Side-chain changes in a minibinder against a HEAT repeat protein

Target, a HEAT repeat domain-containing protein (possibly one domain of it) from unclassified Candidatus Hydrogenedentes: MTKLKAYDWGGDRGLLAGIDELIVAAQADKDKLAEIEQALVGVLQSDAKLPAKEYICRKLALIGTAGCVPALGEMLCDAELSDCARFALEAIPDASADEVLRGALDEAEGVARVGIVNTLGERGDQKSVPALQELGGSSDEVLSKAARAALRKIAQSE

Starting binder, 63 residues: SYILNDYLSEIKALKASNLTPDEYLLKALSLEDAALDAIKDPEDREEVEAGFDEAFAVYKAMQ

Computed backbone of the complex, before any changes:
Amino acid sequence: MTKLKAYDWGGDRGLLAGIDELIVAAQADKDKLAEIEQALVGVLQSDAKLPAKEYICRKLALIGTAGCVPALGEMLCDAELSDCARFALEAIPDASADEVLRGALDEAEGVARVGIVNTLGERGDQKSVPALQELGGSSDEVLSKAARAALRKIAQSE
Amino acid sequence: SYILNDYLSEIKALKASNLTPDEYLLKALSLEDAALDAIKDPEDREEVEAGFDEAFAVYKAMQ
């Protein structure tokens, strides 16, 4: 895990393959998956480079639980990290993922905000409906279109 | 891009491979990691992830 912090674009993907092997070998071992999750969260919360953090988010989409949600939530308002964080949160089967997404909805801006709207829609988050209805009337056409699409997805989840 | 198309072809073809479930998942992960290292366009990256999600659904059906 320590070397993962320094991973950058075009780096040695053999390091990533080694971590992938650990994850695949642990698929039937929840205690081992939890150990890997916590190690990945530790690197995610460090000064690791963007490619490393993107890689970690992809792994947390596969193995993550409520345990990684706070760390991912802290990334939602960061223009570079928001997309990888919300994709990971979309996959996590826990209500705390919805809570951090809703909490970031008012604070995030631009493309990140549109992405959070999309993820709340995909997750069928009922509690975000009032905020999404307000955004559906926004003069920002990209945002309002995304909000209305999310509302349709949420309605279909009922 | 030809990189995206090559990736989508390779990851889809894994289903026809004579791989154990563990070998299948590991290969799918390796393909996704390599593709996302090379592809930076956001729409293309979404297609990479969608292709992987389909492969992962096949993996889960093996279990």

The site on the target is mostly helical. Val24 and Leu62 offer nonpolar surface near Asp20 and Gln27, while Arg13, Arg58 and Lys59 supply positive charge and a loop presents Trp9 and Gly10. The binder lays its second helix across this surface, with its third helix alongside. The structures and effects described here come from a structure prediction model, and no binding has been measured. Each trial changes the working design, the best one so far, and is compared with it.

The first trial is D22E/L29W/K40Y. On the binder's second helix, Asp22 rests against target Val24 and Leu29 against target Asp20; Lys40, in the following loop, lies on target Trp9. Predicted affinity falls. The binder shifts, with Glu22 meeting target Gln27, Trp29 reaching target Arg58 and Phe87, and Tyr40 finding no lasting partner. The bulky indole may force the move, though the changes are not tested separately.

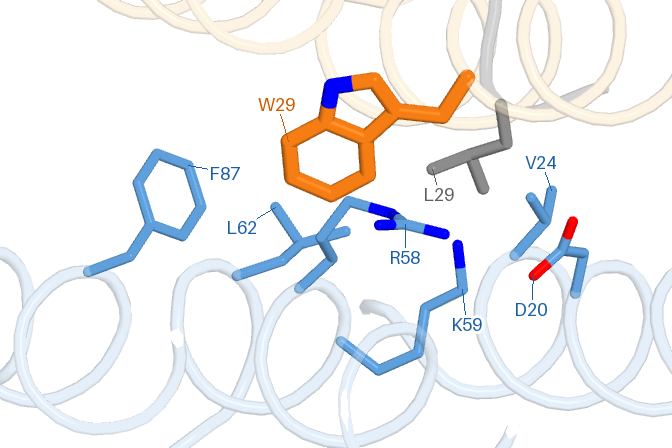
L29W near target Asp20, Arg58 and Phe87, with the old side chain in gray, the new one in orange and target residues in blue. In every panel, a dashed line is a polar contact in that particular model; the text follows the consensus of the predictions, so the two can differ.

In L29Y/D37W/K40M, binder Leu29 and Lys40 change together with Asp37, which hydrogen-bonds to target Tyr7 and the Gly10 backbone and forms a salt bridge with target Arg13. The combination is predicted to be strongly deleterious. The binder can no longer be placed reliably, so its new contacts are unknown. Losing the aspartate's polar bonds is one plausible contribution.

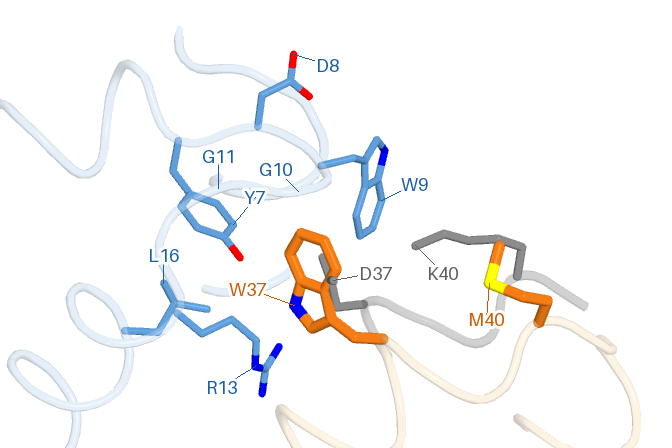
D37W and K40M beside target Tyr7, Trp9, Gly10 and Arg13.

A34I enlarges a second-helix alanine that touches target Arg13. Predicted affinity is essentially unchanged, and the change is not kept. Ile34 meets the same arginine, which suggests room for a larger side chain but little to gain from it.

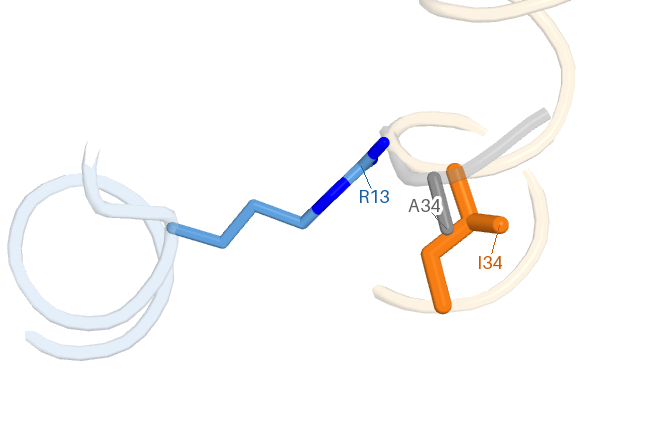
A34I next to target Arg13.

L26N puts an amide in place of a second-helix leucine that sits against target Asp20, Glu21 and Val24. This is expected to reduce affinity. Asn26 only grazes Val24, and the binder moves, losing the contacts of its Asp22 with target Val24 and its Asp33 with target Leu16. The leucine's nonpolar bulk probably helps seat the helix.

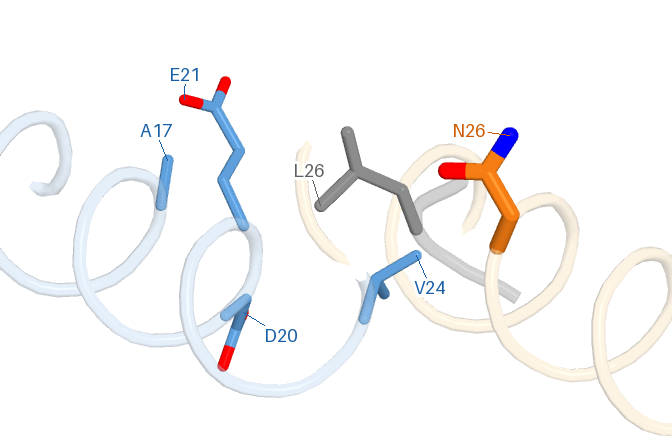
L26N with target Asp20, Glu21 and Val24.

L29E introduces a negative charge where binder Leu29 contacts target Asp20. The change is predicted to destabilize the complex. Glu29 forms a salt bridge with target Lys59 and touches target Leu62, but also lies close to the Asp20 carboxylate. Repulsion and the cost of partly burying a charge may outweigh the new ion pair.

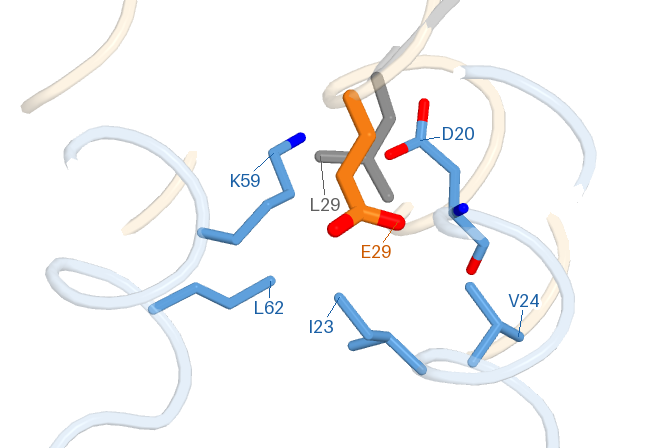
L29E among target Asp20, Lys59 and Leu62.

D33H/K40F alters the binder's loop lysine over target Trp9 along with Asp33 on the second helix. That aspartate touches target Leu16 and Tyr55 and pairs with target Arg58 and Lys59, although the like-charged target Asp20 is close. Predicted affinity drops, and no dependable arrangement of the complex emerges. A mostly neutral ring may fit poorly among these charges, but the phenylalanine could also be responsible.

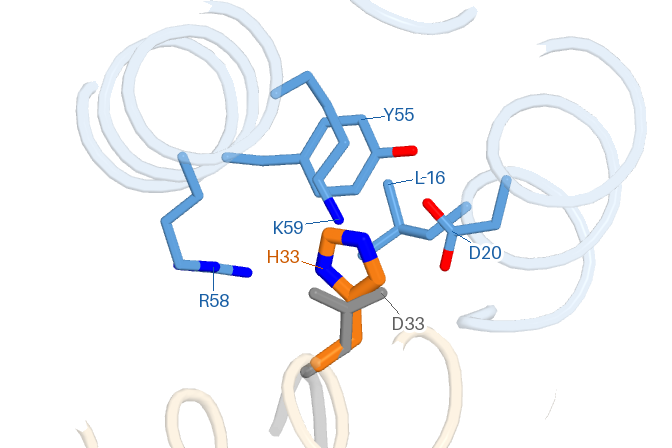
D33H, laid onto the earlier design's pose, with target Leu16, Tyr55, Arg58 and Lys59.

L25F/L29I exchanges two second-helix leucines for other hydrophobic residues: Leu25 contacts target Val24 and Gln27, and Leu29 contacts target Asp20. The pair is predicted to be deleterious. The binder's placement becomes uncertain, so contacts offer no explanation, though the result suggests that shape matters as well as hydrophobicity.

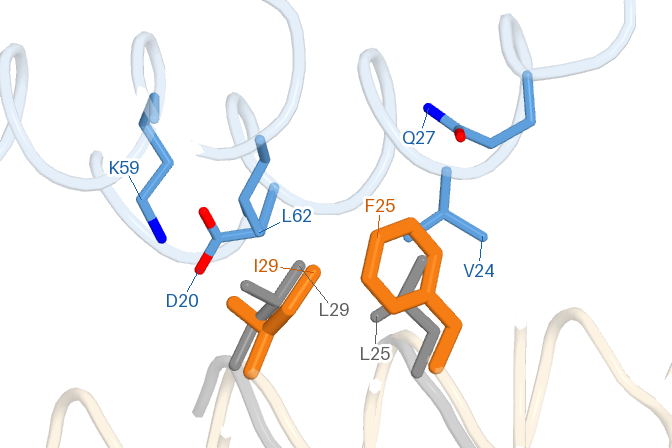
L25F and L29I near target Asp20, Val24 and Gln27.

A34K/F52I/Y59S involves binder Ala34, beside target Arg13, and two third-helix residues: Phe52, which leans on target Leu62, and Tyr59, which brushes target Gln27. Together the changes are expected to reduce affinity. The model cannot settle on a binding geometry. A lysine near Arg13 could be repelled, and removing aromatic rings could cost packing.

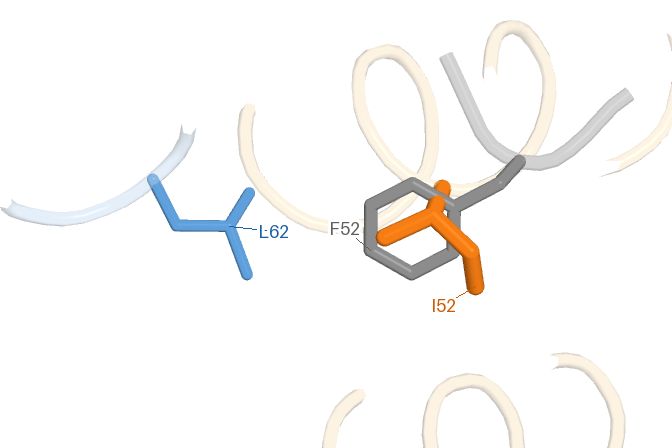
F52I beside target Leu62.

L25V/D33G shortens the binder leucine at target Val24 and Gln27 and removes the carboxylate paired with target Arg58 and Lys59. The trial is predicted to be neutral, so the working design stays. Val25 retains the Val24 contact, and the Gly33 backbone hydrogen-bonds to target Arg13. That bond, or relief of repulsion from target Asp20, may offset the lost salt bridges.

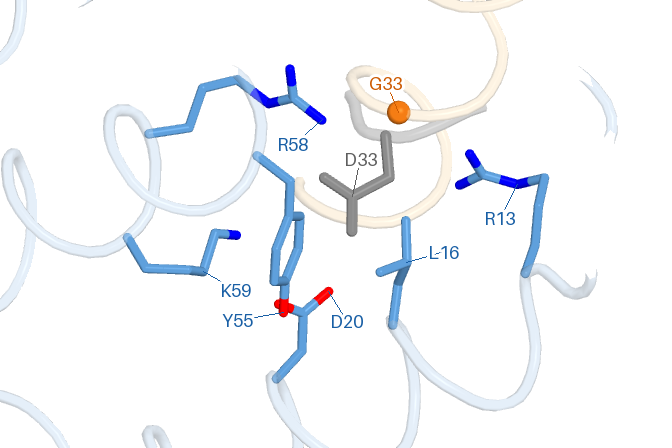
D33G with target Arg13, Asp20, Arg58 and Lys59.

L29V/R45V replaces binder Leu29, next to target Asp20, and third-helix Arg45, which forms a salt bridge with target Glu54 while lying near target Arg58. Predicted affinity declines, and the binding mode is unresolved. The lost ion pair, reduced packing at position 29 and valine's modest helix propensity are all possible causes.

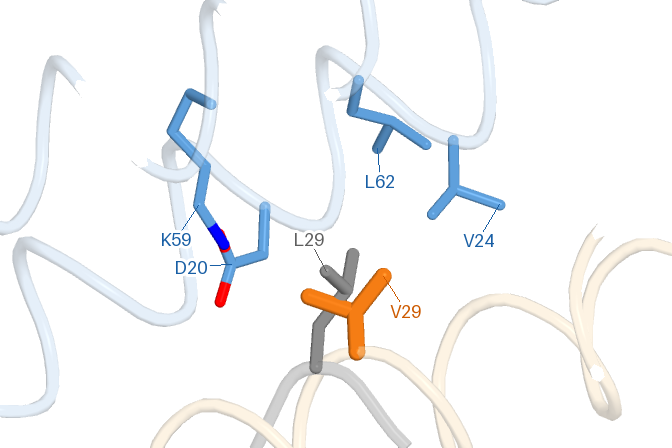
L29V near target Asp20, Val24, Lys59 and Leu62.

L25N/D33H/A34Q changes the second helix where Leu25 meets target Val24 and Gln27, Asp33 pairs with target Arg58 and Lys59, and Ala34 touches target Arg13. The set is predicted to destabilize the complex severely. There is no trustworthy structure from which to read contacts. Both variants containing His33 lose ground, which casts suspicion on it without isolating it.

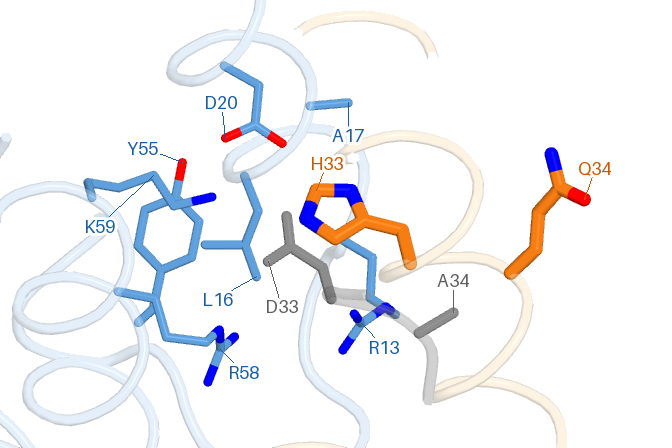
D33H and A34Q among target Arg13, Leu16, Arg58 and Lys59.

L25A trims the binder leucine at target Val24 and Gln27 to a methyl group. Predicted affinity holds about level, and the leucine stays. Ala25 still reaches Val24, so the rest of the side chain and its Gln27 contact appear to add little.

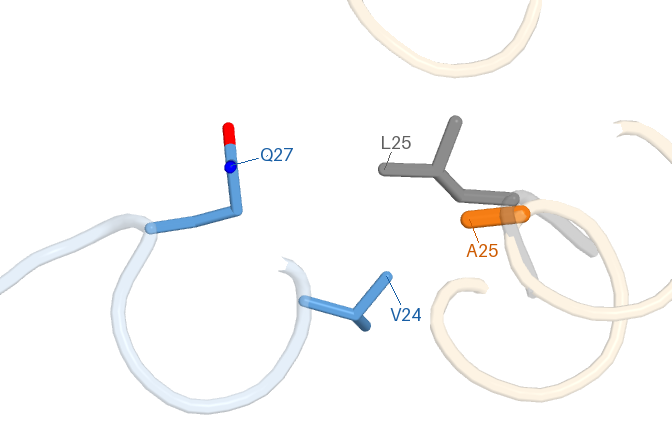
L25A beside target Val24 and Gln27.

D33E/E46Q/F52E lengthens the binder acid at target Arg58 and Lys59 and alters third-helix Glu46, in marginal contact with target Phe87, and Phe52, against target Leu62. The net effect is predicted to be neutral, and none of the changes is kept. Glu33 retains the Arg58 salt bridge, Gln46 has no stable partner, and Glu52 pairs with Lys59 while touching Arg58 and Leu62. Binder Glu49 also pairs with Arg58, but binder Lys40 leaves target Trp9, so gains and losses may cancel.

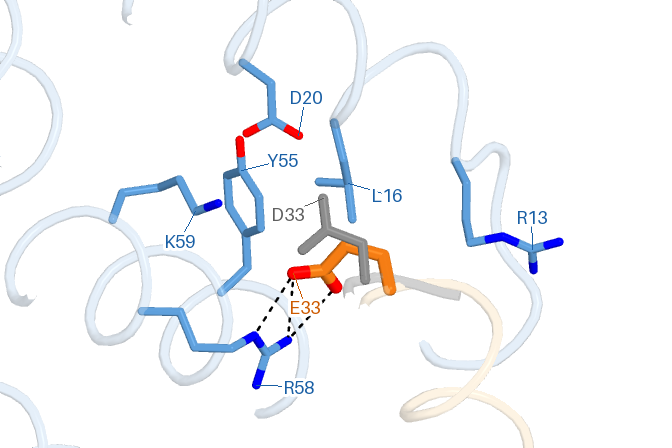
D33E with target Leu16, Tyr55, Arg58 and Lys59.

E49R reverses the charge of a third-helix glutamate that only skims target Phe87. Predicted affinity rises, and this variant becomes the working design. Arg49 lies against the Phe87 ring. Its long chain and flat, positive guanidinium group probably suit an aromatic surface better than a carboxylate does.

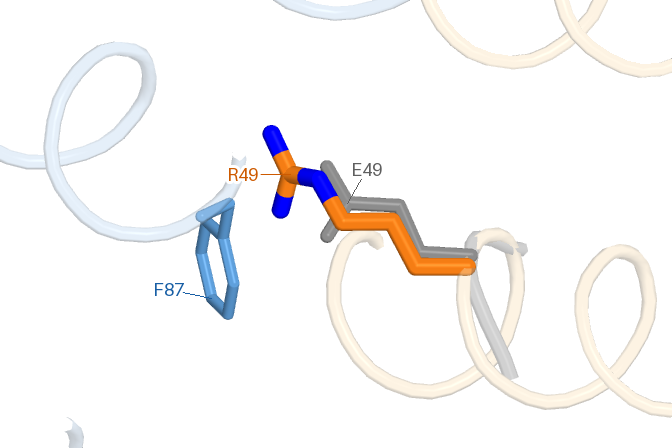
E49R next to target Phe87.

D37N neutralizes the binder aspartate that hydrogen-bonds to the target Gly10 backbone and pairs with target Arg13. Little change in affinity is predicted, and Asp37 is retained. Asn37 rests against Arg13 without either polar interaction. These bonds may be worth little overall, as is common where water competes for them.

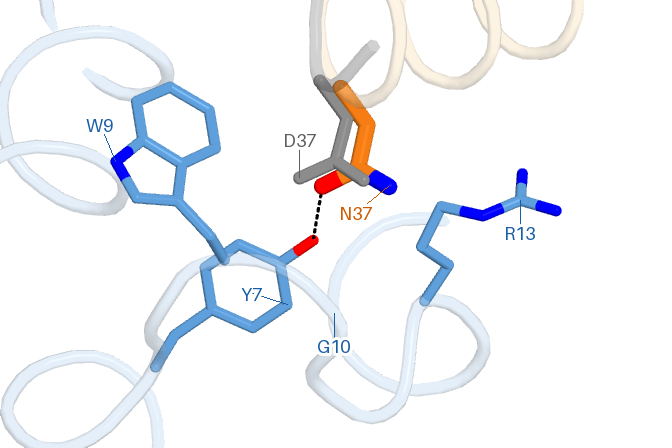
D37N near target Tyr7, Trp9, Gly10 and Arg13.

E46L/R49W makes two third-helix positions hydrophobic: Glu46, at the fringe of target Arg86 and Phe87, and Arg49, on Phe87. The pair is expected to enhance affinity greatly, and both changes enter the working design. Leu46 contacts target Asp83 and Phe87. Trp49 lies against target Arg58, Asp83, Cys84 and Phe87, with a backbone hydrogen bond to Arg58. Meanwhile binder Glu32 takes over the Arg58 salt bridge from binder Asp33. Burying more surface around Phe87 likely explains the gain, though neither change can be credited alone.

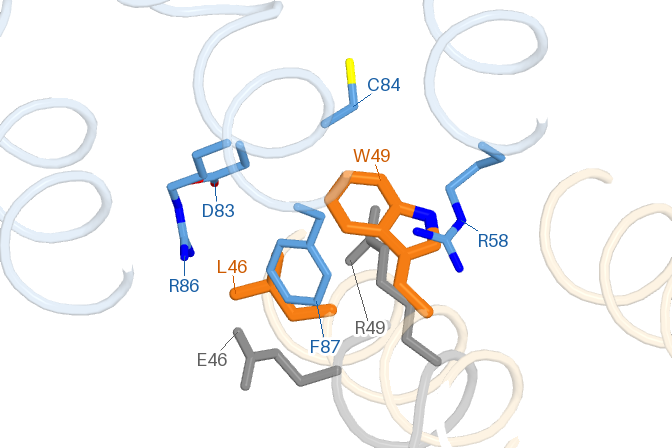
E46L and R49W with target Arg58, Asp83, Cys84 and Phe87.

L36Y/K40R/W49R changes binder Leu36 and Lys40, both now touching target Trp9, and puts arginine in place of the tryptophan spanning target Arg58, Asp83, Cys84 and Phe87. The combination is predicted to be beneficial and is carried forward. Tyr36 lies against Arg58, Arg40 stays on Trp9, and Arg49 contacts Phe87 while forming a salt bridge with target Glu90. Binder Asp33 regains Arg58, and binder Glu32 switches to target Lys59. Better charge pairing may more than replace the tryptophan's packing, but the share of each change is unknown.

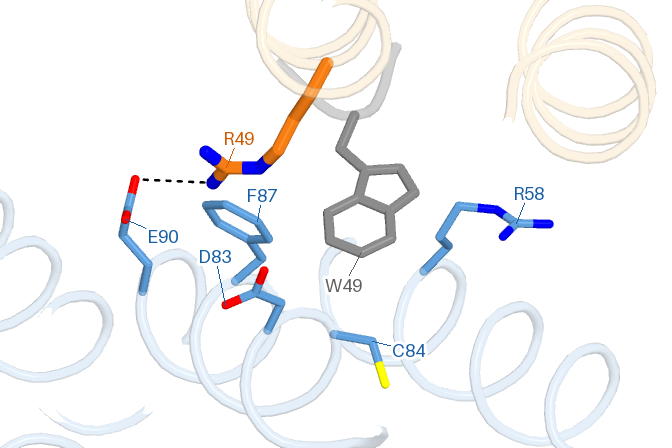
W49R among target Arg58, Asp83, Phe87 and Glu90.

E32K/R40K/R49D reverses the charges of binder Glu32, which touches target Arg58 and pairs with target Lys59, and binder Arg49, at target Phe87 and Glu90. It also restores lysine over target Trp9. Predicted affinity falls sharply. Lys32 still touches Arg58 but has no salt bridge, Lys40 keeps Trp9, and Asp49 makes no persistent contact. The reversals are the likely cause, since each gives the binder residue the same charge as its former partner.

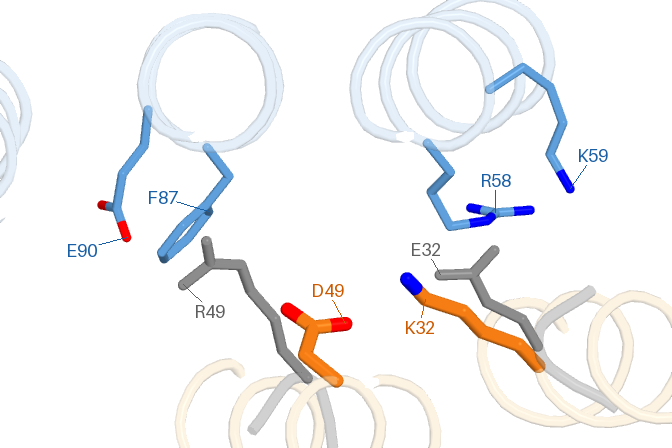
E32K and R49D with target Arg58, Lys59, Phe87 and Glu90.

The best design overall carries L36Y/K40R/E46L/E49R relative to the start. Its predicted affinity is far higher, and its interface is modelled with confidence.

Final binder: SYILNDYLSEIKALKASNLTPDEYLLKALSLEDAAYDAIRDPEDRLEVRAGFDEAFAVYKAMQ

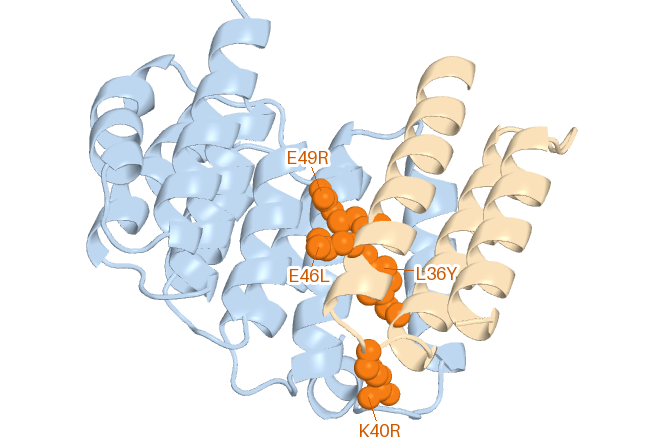
The whole final complex, with the target in pale blue, the binder in pale orange and side chains that differ from the start as orange spheres.

For this target, the predictions favor a second helix with leucines at binder positions 26 and 29, covering the surface around target Asp20, Val24 and Leu62. Every variant replacing either lowers predicted affinity, although only L26N and L29E are tested alone. Farther along, the favored design has acidic Glu32 and Asp33 facing target Arg58 and Lys59, aromatic Tyr36 on Arg58, and a long basic Arg40 over target Trp9. There is some latitude: binder position 25 accepts smaller nonpolar residues, 34 accepts isoleucine, 37 accepts asparagine, and 33 tolerates glycine or glutamate alongside other changes.

On the third helix, the predictions favor covering target Phe87, with leucine at binder position 46 and a large side chain at 49, either tryptophan or an arginine that can also reach target Glu90. Binder Arg45 remains paired with target Glu54. The predictions argue against a small polar residue at binder position 26 and an acid at 29. On the evidence of combined changes only, they also disfavor aromatic or β-branched residues at 29, histidine at 33, and lysine at 32 together with aspartate at 49.